# Fitting a nanobody to the ribosomal silencing factor RsfS

The site on bacterial RsfS poses a problem of mixed chemistry. Aromatic and aliphatic side chains from its helices and strands lie among charged groups and stretches of polar backbone. A binder has to cover the greasy parts while leaving the polar ones a partner or access to water.

Target sequence: MNIDKLAQAIEVLTDMKARDGKIIEVGPYCSYADYFVVVSATSTVHAQAMSSALRSLANGSANPEGYNTGQWILNDLGDIVVHIFLQETRSYYQFDKLWSHAPTVAIDFTPGQHQDIHKQVLSM

Starting nanobody: EVQLVESGGGLVQTGDSLRLSCAASGSISRILFMAWFRQAPGKQRELVARVFNNGNTNYADFAKVRFTISRDTAKQTVYLQMSSLRPEDTAVYYCAVATMMNVYWGQGTQVTVSS

In silico complex, binder last:
Amino acid sequence: MNIDKLAQAIEVLTDMKARDGKIIEVGPYCSYADYFVVVSATSTVHAQAMSSALRSLANGSANPEGYNTGQWILNDLGDIVVHIFLQETRSYYQFDKLWSHAPTVAIDFTPGQHQDIHKQVLSM
Amino acid sequence: EVQLVESGGGLVQTGDSLRLSCAASGSISRILFMAWFRQAPGKQRELVARVFNNGNTNYADFAKVRFTISRDTAKQTVYLQMSSLRPEDTAVYYCAVATMMNVYWGQGTQVTVSS
């Protein structure tokens, strides 16, 4: 588990003005990652900008899957996968409903607020 | 194009059992989970049960005792065994498959439970 990387990813997303963020604990259920971070973007350009801002944390140099459309971008950070959705695409697929009953924590994207990610994840 | 094909719905009486099935028409990679949802008239679609790629399951509270989800990985098929059916189980039942980058929904199958 890389909680420091999770906190770093959330800081980047906060600075980039991401919306409607959630952390989903997926590790008990799949081998691909320990956590999904799910956020909404206001435009395809905003989604692409957030994805680009995460490049320094990325596991590899390839363009993230979905980057060219900006509708749903999958950013592989290793133990953490960041899903960046165009807001209407997230609703269209009913993504949050599909993950109902999984452990989740809402992300506070309020500028200037400190969210204790370690404490919140440990209490999941 | 991948299609989810649902079957097994119908009209039954209180106390009966039904087995729903849902099969993918094409190959799906990177499945995270397969699931059943339901939607009664005037209500929002709600999770019934979910089976993850590693075999772990989630059930809604109303389903924990009476329903069992299972899958056949080789056939890309998910099942819902429903027992002790009640009129309040009347709904359209939808299967769903979630992958890393896609979500597939079936067309729905009607389950009607009469008194």
């Amino acid at each position: 588990m890389n909680i420091d990387k999770l906190a770093q990813a959330i800081e980047v997303l906060t600075d980039m003005k991401a919306r409607d963020g959630k952390i989903i604990e997926v590790g008990p259920y799949c081998s691909y990652a320990d956590y999904f971070v799910v956020v909404s973007a206001t435009s395809t350009v905003h989604a692409q900008a957030m994805s680009s801002a995460l490049r320094s944390l990325a596991n590899g140099s390839a363009n993230p899957e979905g980057y060219n459309t900006g509708q749903w971008i999958l950013n592989d950070l290793g133990d953490i996968v960041v899903h960046i959705f165009l807001q209407e695409t997230r609703s269209y697929y009913q993504f949050d409903k599909l993950w109902s009953h999984a452990p989740t924590v809402a992300i506070d994207f309020t500028p200037g607020q400190h969210q204790d990610i370690h404490k919140q994840v440990l209490s999941m | 194009e991948v299609q989810l094909v649902e079957s097994g719905g119908g009209l039954v009486q209180t106390g009966d059992s039904l087995r729903l099935s849902c099969a993918a028409s094409g190959s799906i990679s990177r499945i995270l989970f397969m699931a059943w949802f339901r939607q009664a008239p005037g209500k929002q679609r709600e999770l019934v049960a979910r089976v993850f790629n590693n075999g772990n399951t989630n059930y809604a509270d109303f389903a924990k005792v009476r329903f069992t989800i299972s899958r056949d990985t080789a056939k890309q098929t998910v099942y819902l065994q429903m027992s002790s059916l009640r009129p309040e189980d009347t709904a359209v039942y939808y299967c769903a498959v979630a992958t890393m980058m896609n979500v597939y929904w079936g067309q729905g199958t009607q389950v009607t439970v009469s008194s």

All structures and outcomes here are computed, and none has been checked by experiment. Numbering is sequential along each chain, not an antibody scheme. Each candidate is a mutation of the parent, meaning the best design so far, and is compared with it. Mutations are always in the binder, whose three main binding loops are CDR1, CDR2 and CDR3.

## The binding loops and the target's aromatic residues

What does N54F, an amide exchanged for a ring in CDR2, do to the starting design? The candidate ranks worse. Asn54 hydrogen-bonds to the backbone of target Pro28 and rests against Tyr29. Phenylalanine's side chain cannot make that bond, though with no reliable model of the new complex, the cause stays uncertain.

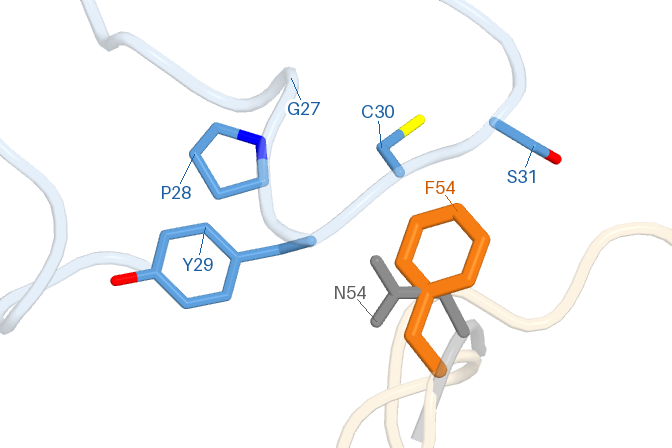
N54F near target Pro28, Tyr29 and Cys30, with the old side chain gray, the new one orange and target residues blue. Throughout, dashed lines are the polar contacts of just the one model drawn; the text counts only contacts that most of the models share.

How does F52I fare, nearby in CDR2? It is disfavored by the calculation. Phe52 lies against target Tyr29 and Trp99, while the isoleucine version finds no convincing placement. A side chain that branches close to the backbone may sit awkwardly here.

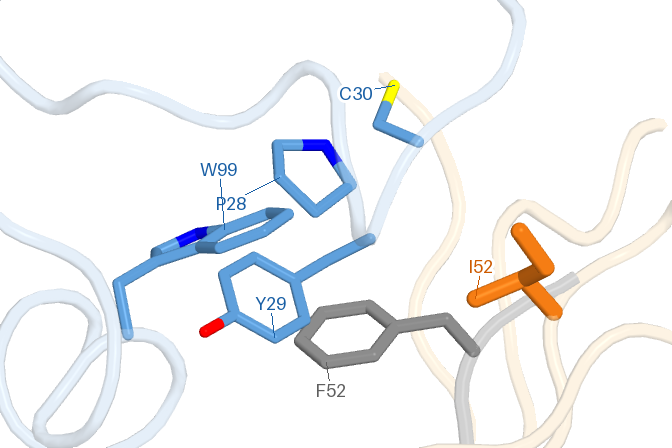
F52I beside target Tyr29 and Trp99.

Can CDR3 take M101L? Predicted affinity decreases. Met101 reaches across target Glu65, Trp72 and Leu74. Leucine is similarly hydrophobic but shorter and branched, so it may not follow the same path; the resulting model is too uncertain to say.

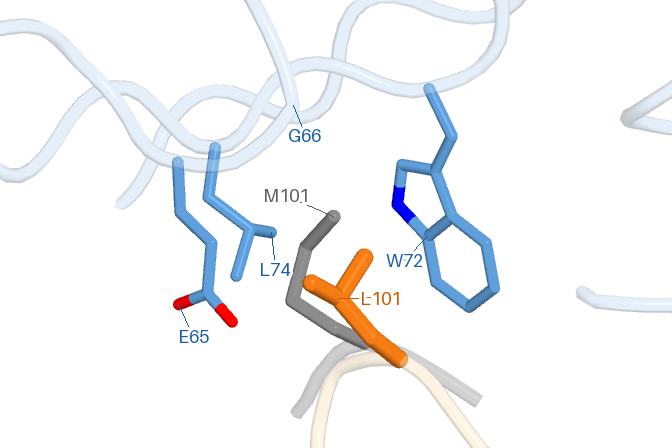
M101L with target Glu65, Trp72 and Leu74.

What about L32F in CDR1? This candidate is predicted to bind more weakly. Leu32 nestles among the target's Tyr32, Phe36 and Trp99. Another ring might crowd them, but no dependable pose emerges to confirm it.

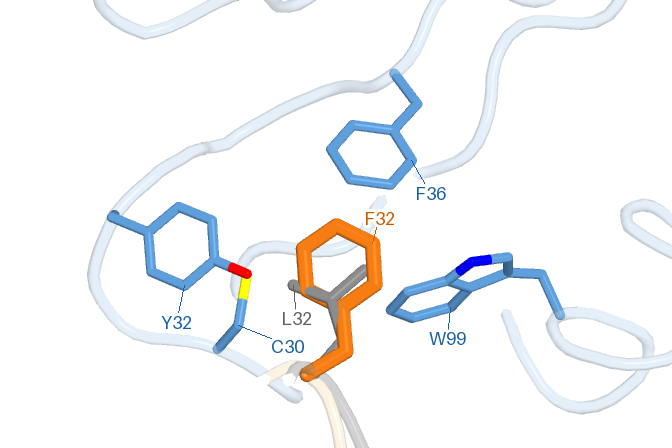
L32F among target Tyr32, Phe36 and Trp99.

What happens when F52G removes a side chain altogether? The candidate ranks far better and becomes the parent. Gly52 only grazes target Tyr29 and gives up Trp99, but binder Asn53 gains a backbone-to-backbone hydrogen bond with Tyr29. In the framework, Arg45 gains packing against target Lys97 and Leu47 against Ser100, while Met100 in CDR3 loses target Phe36. Glycine's small size or backbone freedom probably lets CDR2 settle in a way that neither phenylalanine nor isoleucine allows.

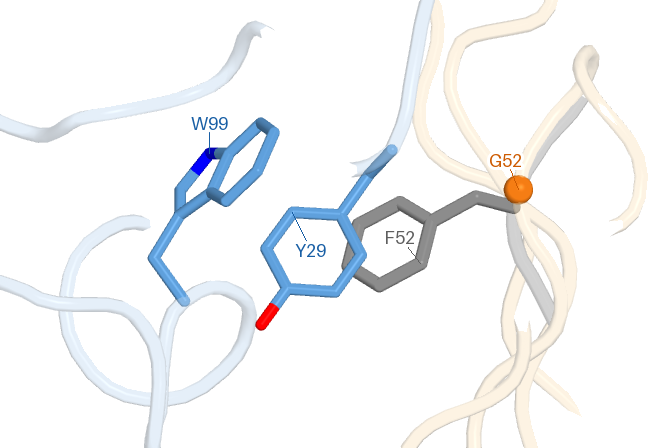
F52G beside target Tyr29 and Trp99.

## CDR3 and CDR1 around target Glu65

With Gly52 in place, how does M101L do? Predicted affinity decreases sharply. Leu101 still meets target Glu65 and Leu74 but no longer reaches Trp72. This suggests that methionine's length and flexibility matter, beyond its being hydrophobic.

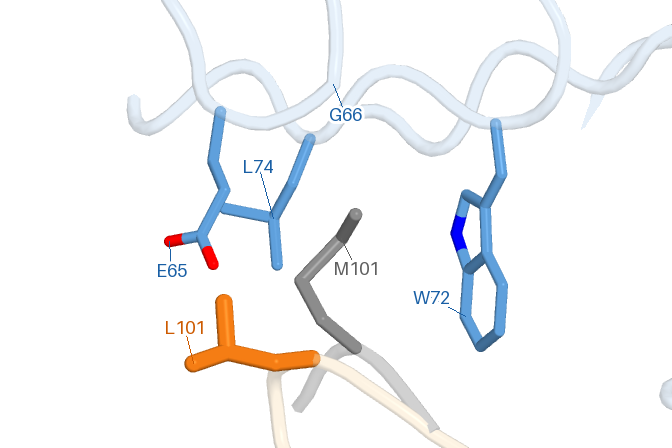
M101L in the Gly52 design, with target Glu65, Trp72 and Leu74.

Does the neighboring position accept M100W? The calculation strongly disfavors it. Tryptophan touches target Tyr32, Leu74 and Val81, just as methionine does, and binder Leu47 loses target Ser100. The local contacts do not explain so large a drop, although the rigid ring may shift the whole nanobody.

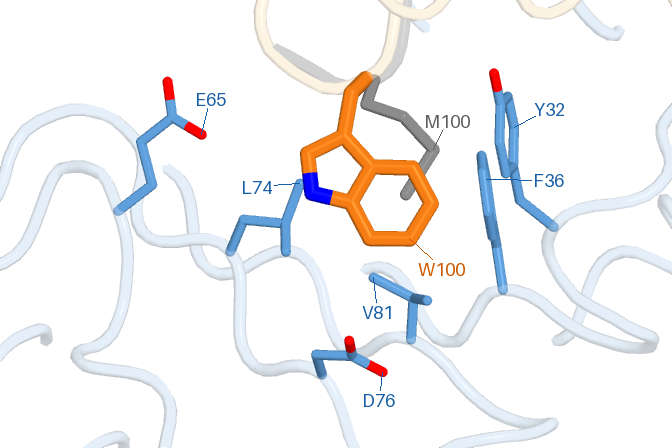
M100W near target Tyr32, Leu74 and Val81.

Where does M101I land? It ranks far worse. Isoleucine keeps target Glu65 but loses both Trp72 and Leu74. Like leucine, it seems to lack the reach that an unbranched chain has across these strand residues.

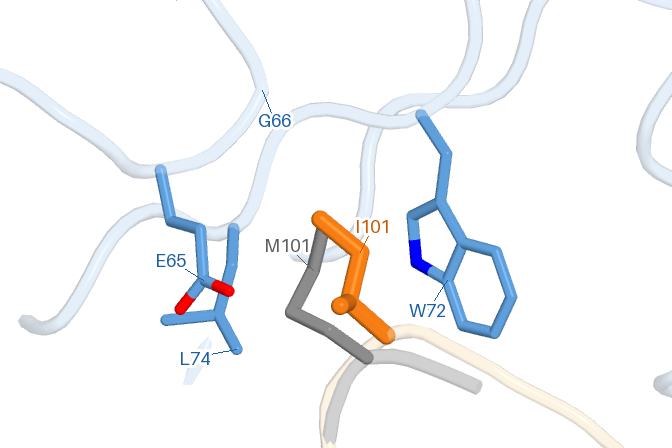
M101I with target Glu65, Trp72 and Leu74.

What follows from R30N, which removes a positive charge from CDR1? The candidate is predicted to bind much more weakly. Arg30 forms a salt bridge with target Glu65 and leans on Tyr32. Asparagine stays against Tyr32 and hydrogen-bonds to it, but the bridge is gone. Elsewhere, binder Asn58 gains a hydrogen bond to target Tyr29, while Arg45 loses packing against Lys97, and Leu47 and Arg50 lose their hold on Ser100. The new bonds apparently cannot repay these losses.

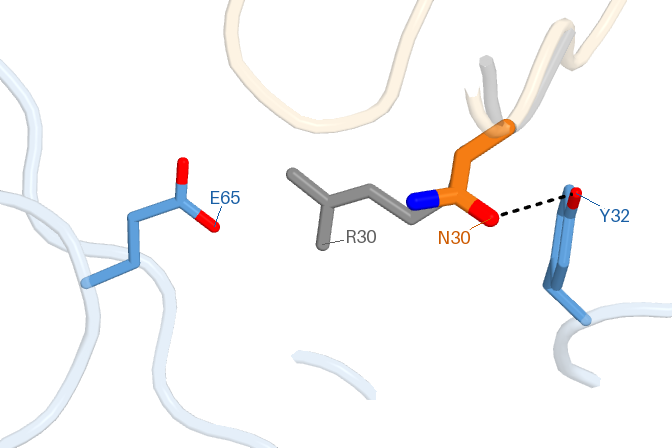
R30N with target Tyr32 and Glu65.

## CDR2 and its neighbors along the target surface

How does N54F play out on the Gly52 parent? The calculation favors it, and it is carried forward. Phe54 trades the hydrogen bond to target Pro28 for a broad contact with Tyr29, Cys30 and Ser31. Binder Leu32 and Phe33 now touch Tyr29, and Arg50 hydrogen-bonds to it. In exchange, binder Leu32 loses target Tyr32, and Asn53 loses Cys30 and its backbone bond to Tyr29.

The same mutation ranked worse beside Phe52. Only position 52 differs between the two cases, so glycine plausibly gives the loop room to place the new ring.

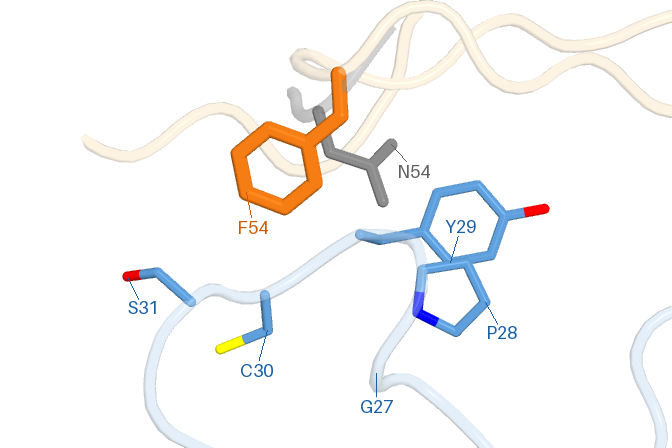
N54F in the Gly52 design, with target Tyr29, Cys30 and Ser31.

What comes of reversing a CDR2 charge with R50E? Predicted affinity decreases steeply. Arg50 packs against and hydrogen-bonds to target Tyr29, and also bonds to the backbone of Leu98 and Ser100. Glutamate cannot donate hydrogen bonds to backbone carbonyls and would probably be repelled by them. The candidate has no credible bound arrangement.

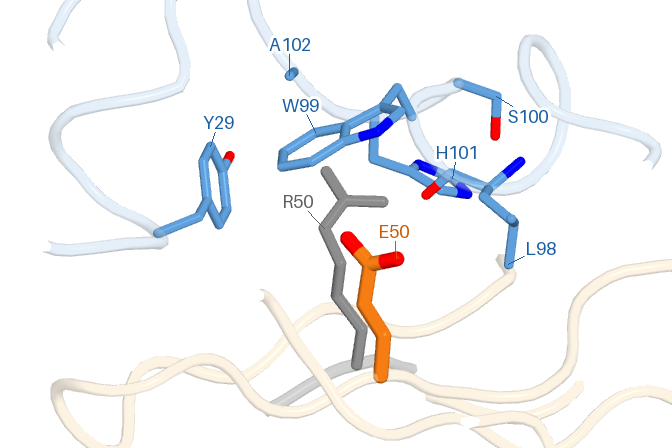
R50E among target Tyr29, Leu98, Trp99 and Ser100.

Back in CDR1, what is the effect of R30S? The candidate ranks worse. Serine makes no lasting contact with the target, so the salt bridge to Glu65 disappears, and binder Met100 also slips away from target Val81. Both neutral replacements point to the value of a long, positive side chain here.

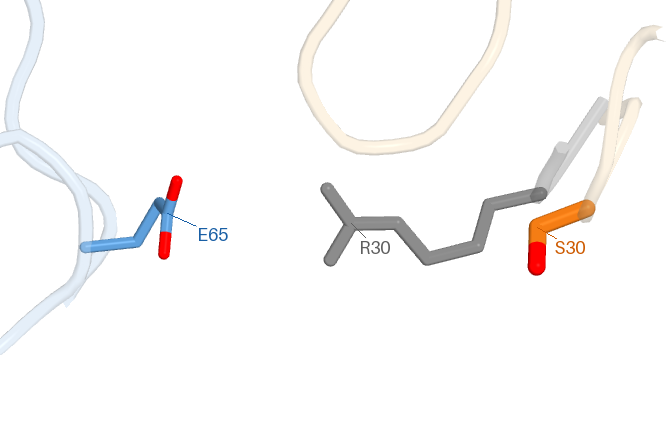
R30S near target Glu65.

Can an aliphatic side chain stand in for the ring, as in F54L? The calculation disfavors the swap. Leu54 keeps target Tyr29 and Cys30 but loses Ser31. It forms a backbone bond with Tyr29, as does binder Asn53, which also regains Cys30, and Asn56 bonds to the backbone of target Pro28. However, binder Leu32, Phe33 and Arg50 give up the Tyr29 interactions that arrived with Phe54. The ring's wider coverage seems worth more than the added hydrogen bonds.

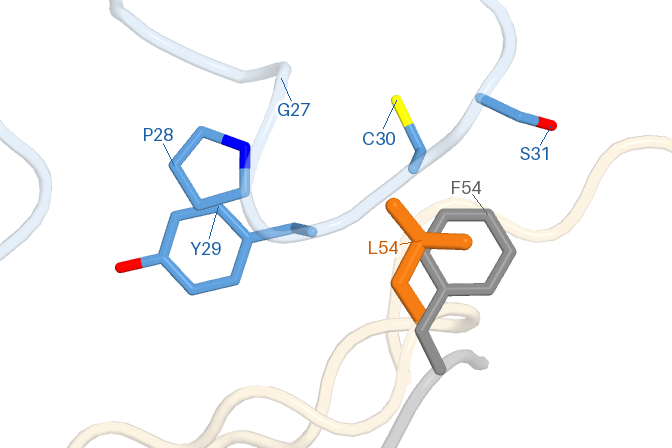
F54L with target Tyr29, Cys30 and Ser31.

Does removing a hydroxyl with Y59F matter? The ranking is essentially unchanged, and the parent stays. Either ring, at the end of CDR2, only brushes target His101, so the hydroxyl appears to contribute little.

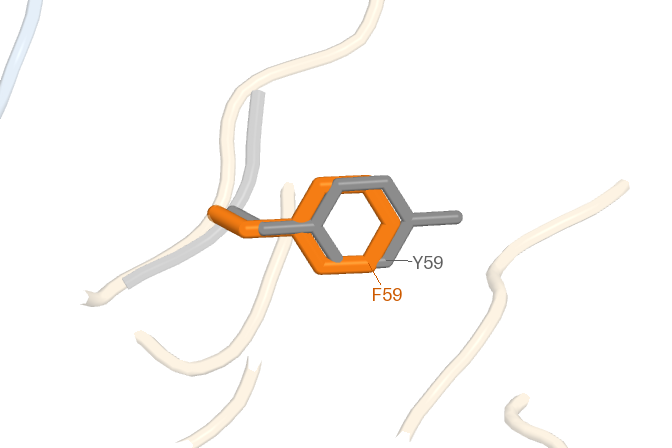
Y59F, with no target residue close enough to be drawn.

## Around the target's helices near Tyr93 and Trp99

What does N102G do in CDR3? This candidate is predicted to bind far more weakly. Asn102 has only marginal contact with target Trp72 and Tyr93, yet the glycine version cannot be placed with any certainty. Contacts do not account for this; perhaps glycine loosens the loop that presents the two methionines.

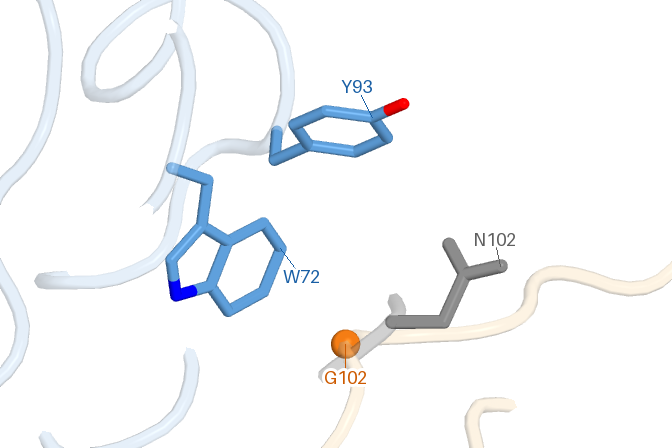
N102G near target Trp72 and Tyr93.

How is R50K received, given that it keeps the charge? It ranks far worse. Arginine's flat guanidinium group can donate hydrogen bonds in several directions, here linking target Tyr29 with the Leu98 and Ser100 backbone. Lysine ends in a single amine and yields no trustworthy complex. Taken with R50E, this implies that positive charge alone is not enough.

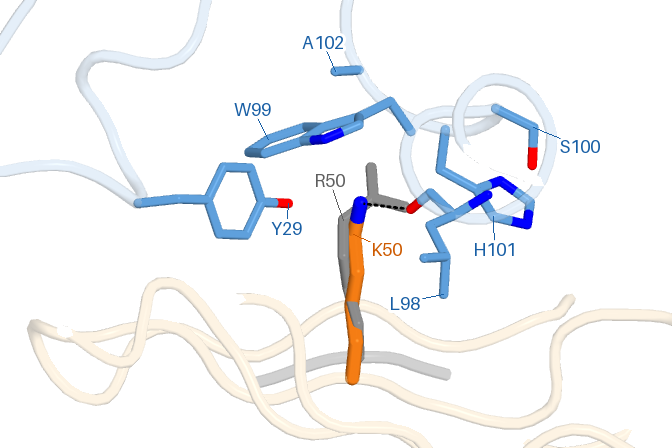
R50K among target Tyr29, Leu98, Trp99 and Ser100.

What if L32R brings an arginine into CDR1? It is heavily disfavored by the calculation. In this parent, Leu32 is surrounded by target Tyr29, Cys30, Phe36 and Trp99. Burying a long, charged side chain there is likely to be costly, and the model settles on no clear pose.

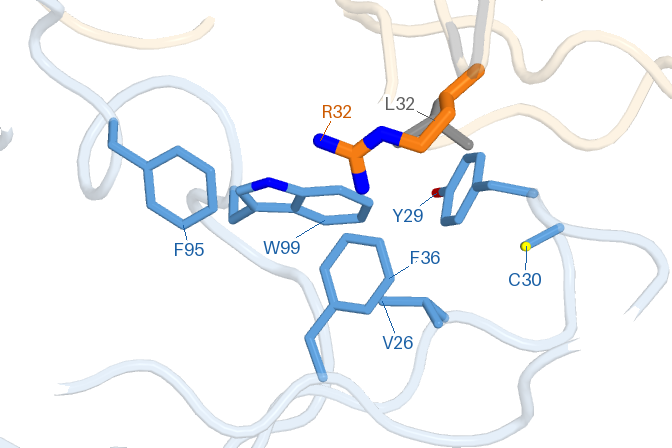
L32R, laid onto the parent's pose, with target Tyr29, Cys30, Phe36 and Trp99.

How does the base of CDR3 respond to A98P? Predicted affinity increases, and this candidate becomes the parent. Ala98 scarcely reaches target Leu98, whereas proline sits against it and may also stiffen the loop. Binder Arg30 gains contact with target Tyr32, Asn53 recovers its backbone bond to Tyr29, and Asn58 moves against that tyrosine. Binder Leu32 and Phe33 lose Tyr29, and Arg50 loses its hydrogen bond to it, so those interactions appear to be exchangeable.

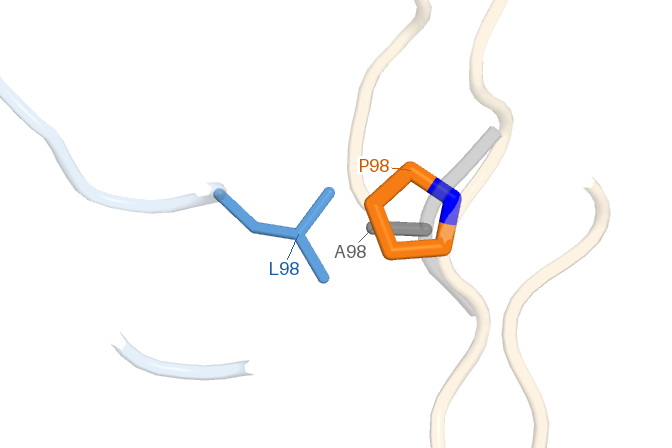
A98P beside target Leu98.

What does a negative charge in CDR1, from L32E, bring? The candidate ranks far worse. Leu32 now lies among target Cys30, Tyr32, Phe36 and Trp99, none of which can neutralize a carboxylate, and the glutamate version has no well-defined binding mode. With a larger ring and both charges disfavored, this position seems to need a compact, nonpolar residue.

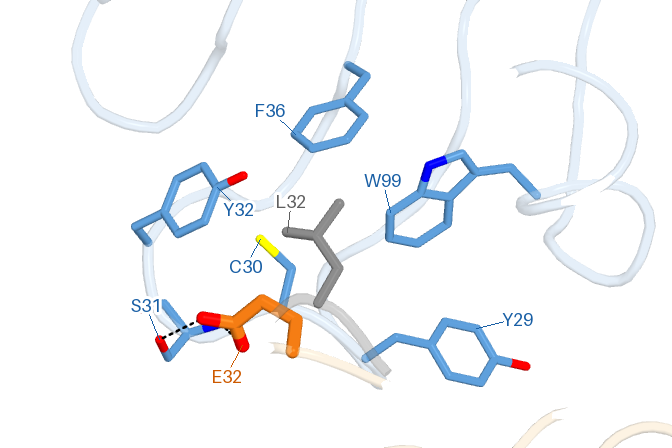
L32E among target Cys30, Tyr32, Phe36 and Trp99.

## The interface as a whole

The best design carries F52G+N54F+A98P. It ranks far better than the start, and its interface is predicted with confidence.

Final nanobody: EVQLVESGGGLVQTGDSLRLSCAASGSISRILFMAWFRQAPGKQRELVARVGNFGNTNYADFAKVRFTISRDTAKQTVYLQMSSLRPEDTAVYYCAVPTMMNVYWGQGTQVTVSS

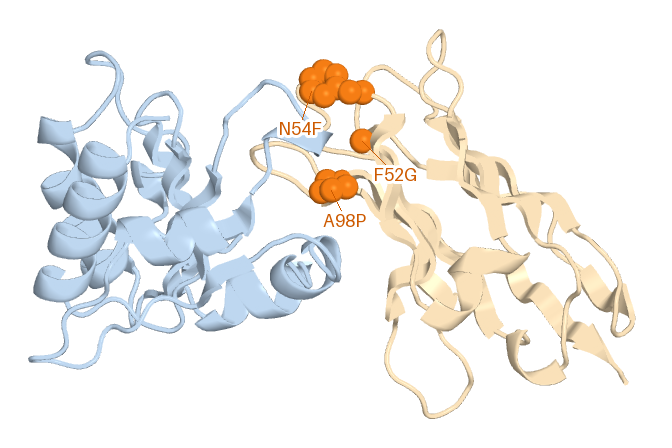
The final complex, with the target pale blue, the binder pale orange and the side chains that differ from the start as orange spheres.

The predictions favor hydrophobic side chains of particular shapes. Binder position 32 suits leucine, tucked against target Phe36 and Trp99. Positions 100 and 101 suit flexible methionines lying across the strands that bear Trp72, Leu74 and Val81. Proline at 98 adds to the cover over target Leu98, which binder Phe33, Phe37, Val103 and Trp105 also provide, though those residues were not varied.

The calculation also prefers two arginines in the binder: Arg30 for its salt bridge with target Glu65, and Arg50 for its hydrogen bonds to the Leu98 and Ser100 backbone. Near target Tyr29, it favors glycine at binder position 52 and, once that is present, phenylalanine at 54.

The changes to avoid, on these predictions, are charge or extra bulk at 32, tryptophan at 100, branching at 101, glycine at 102 and the loss of either arginine, even to lysine at 50.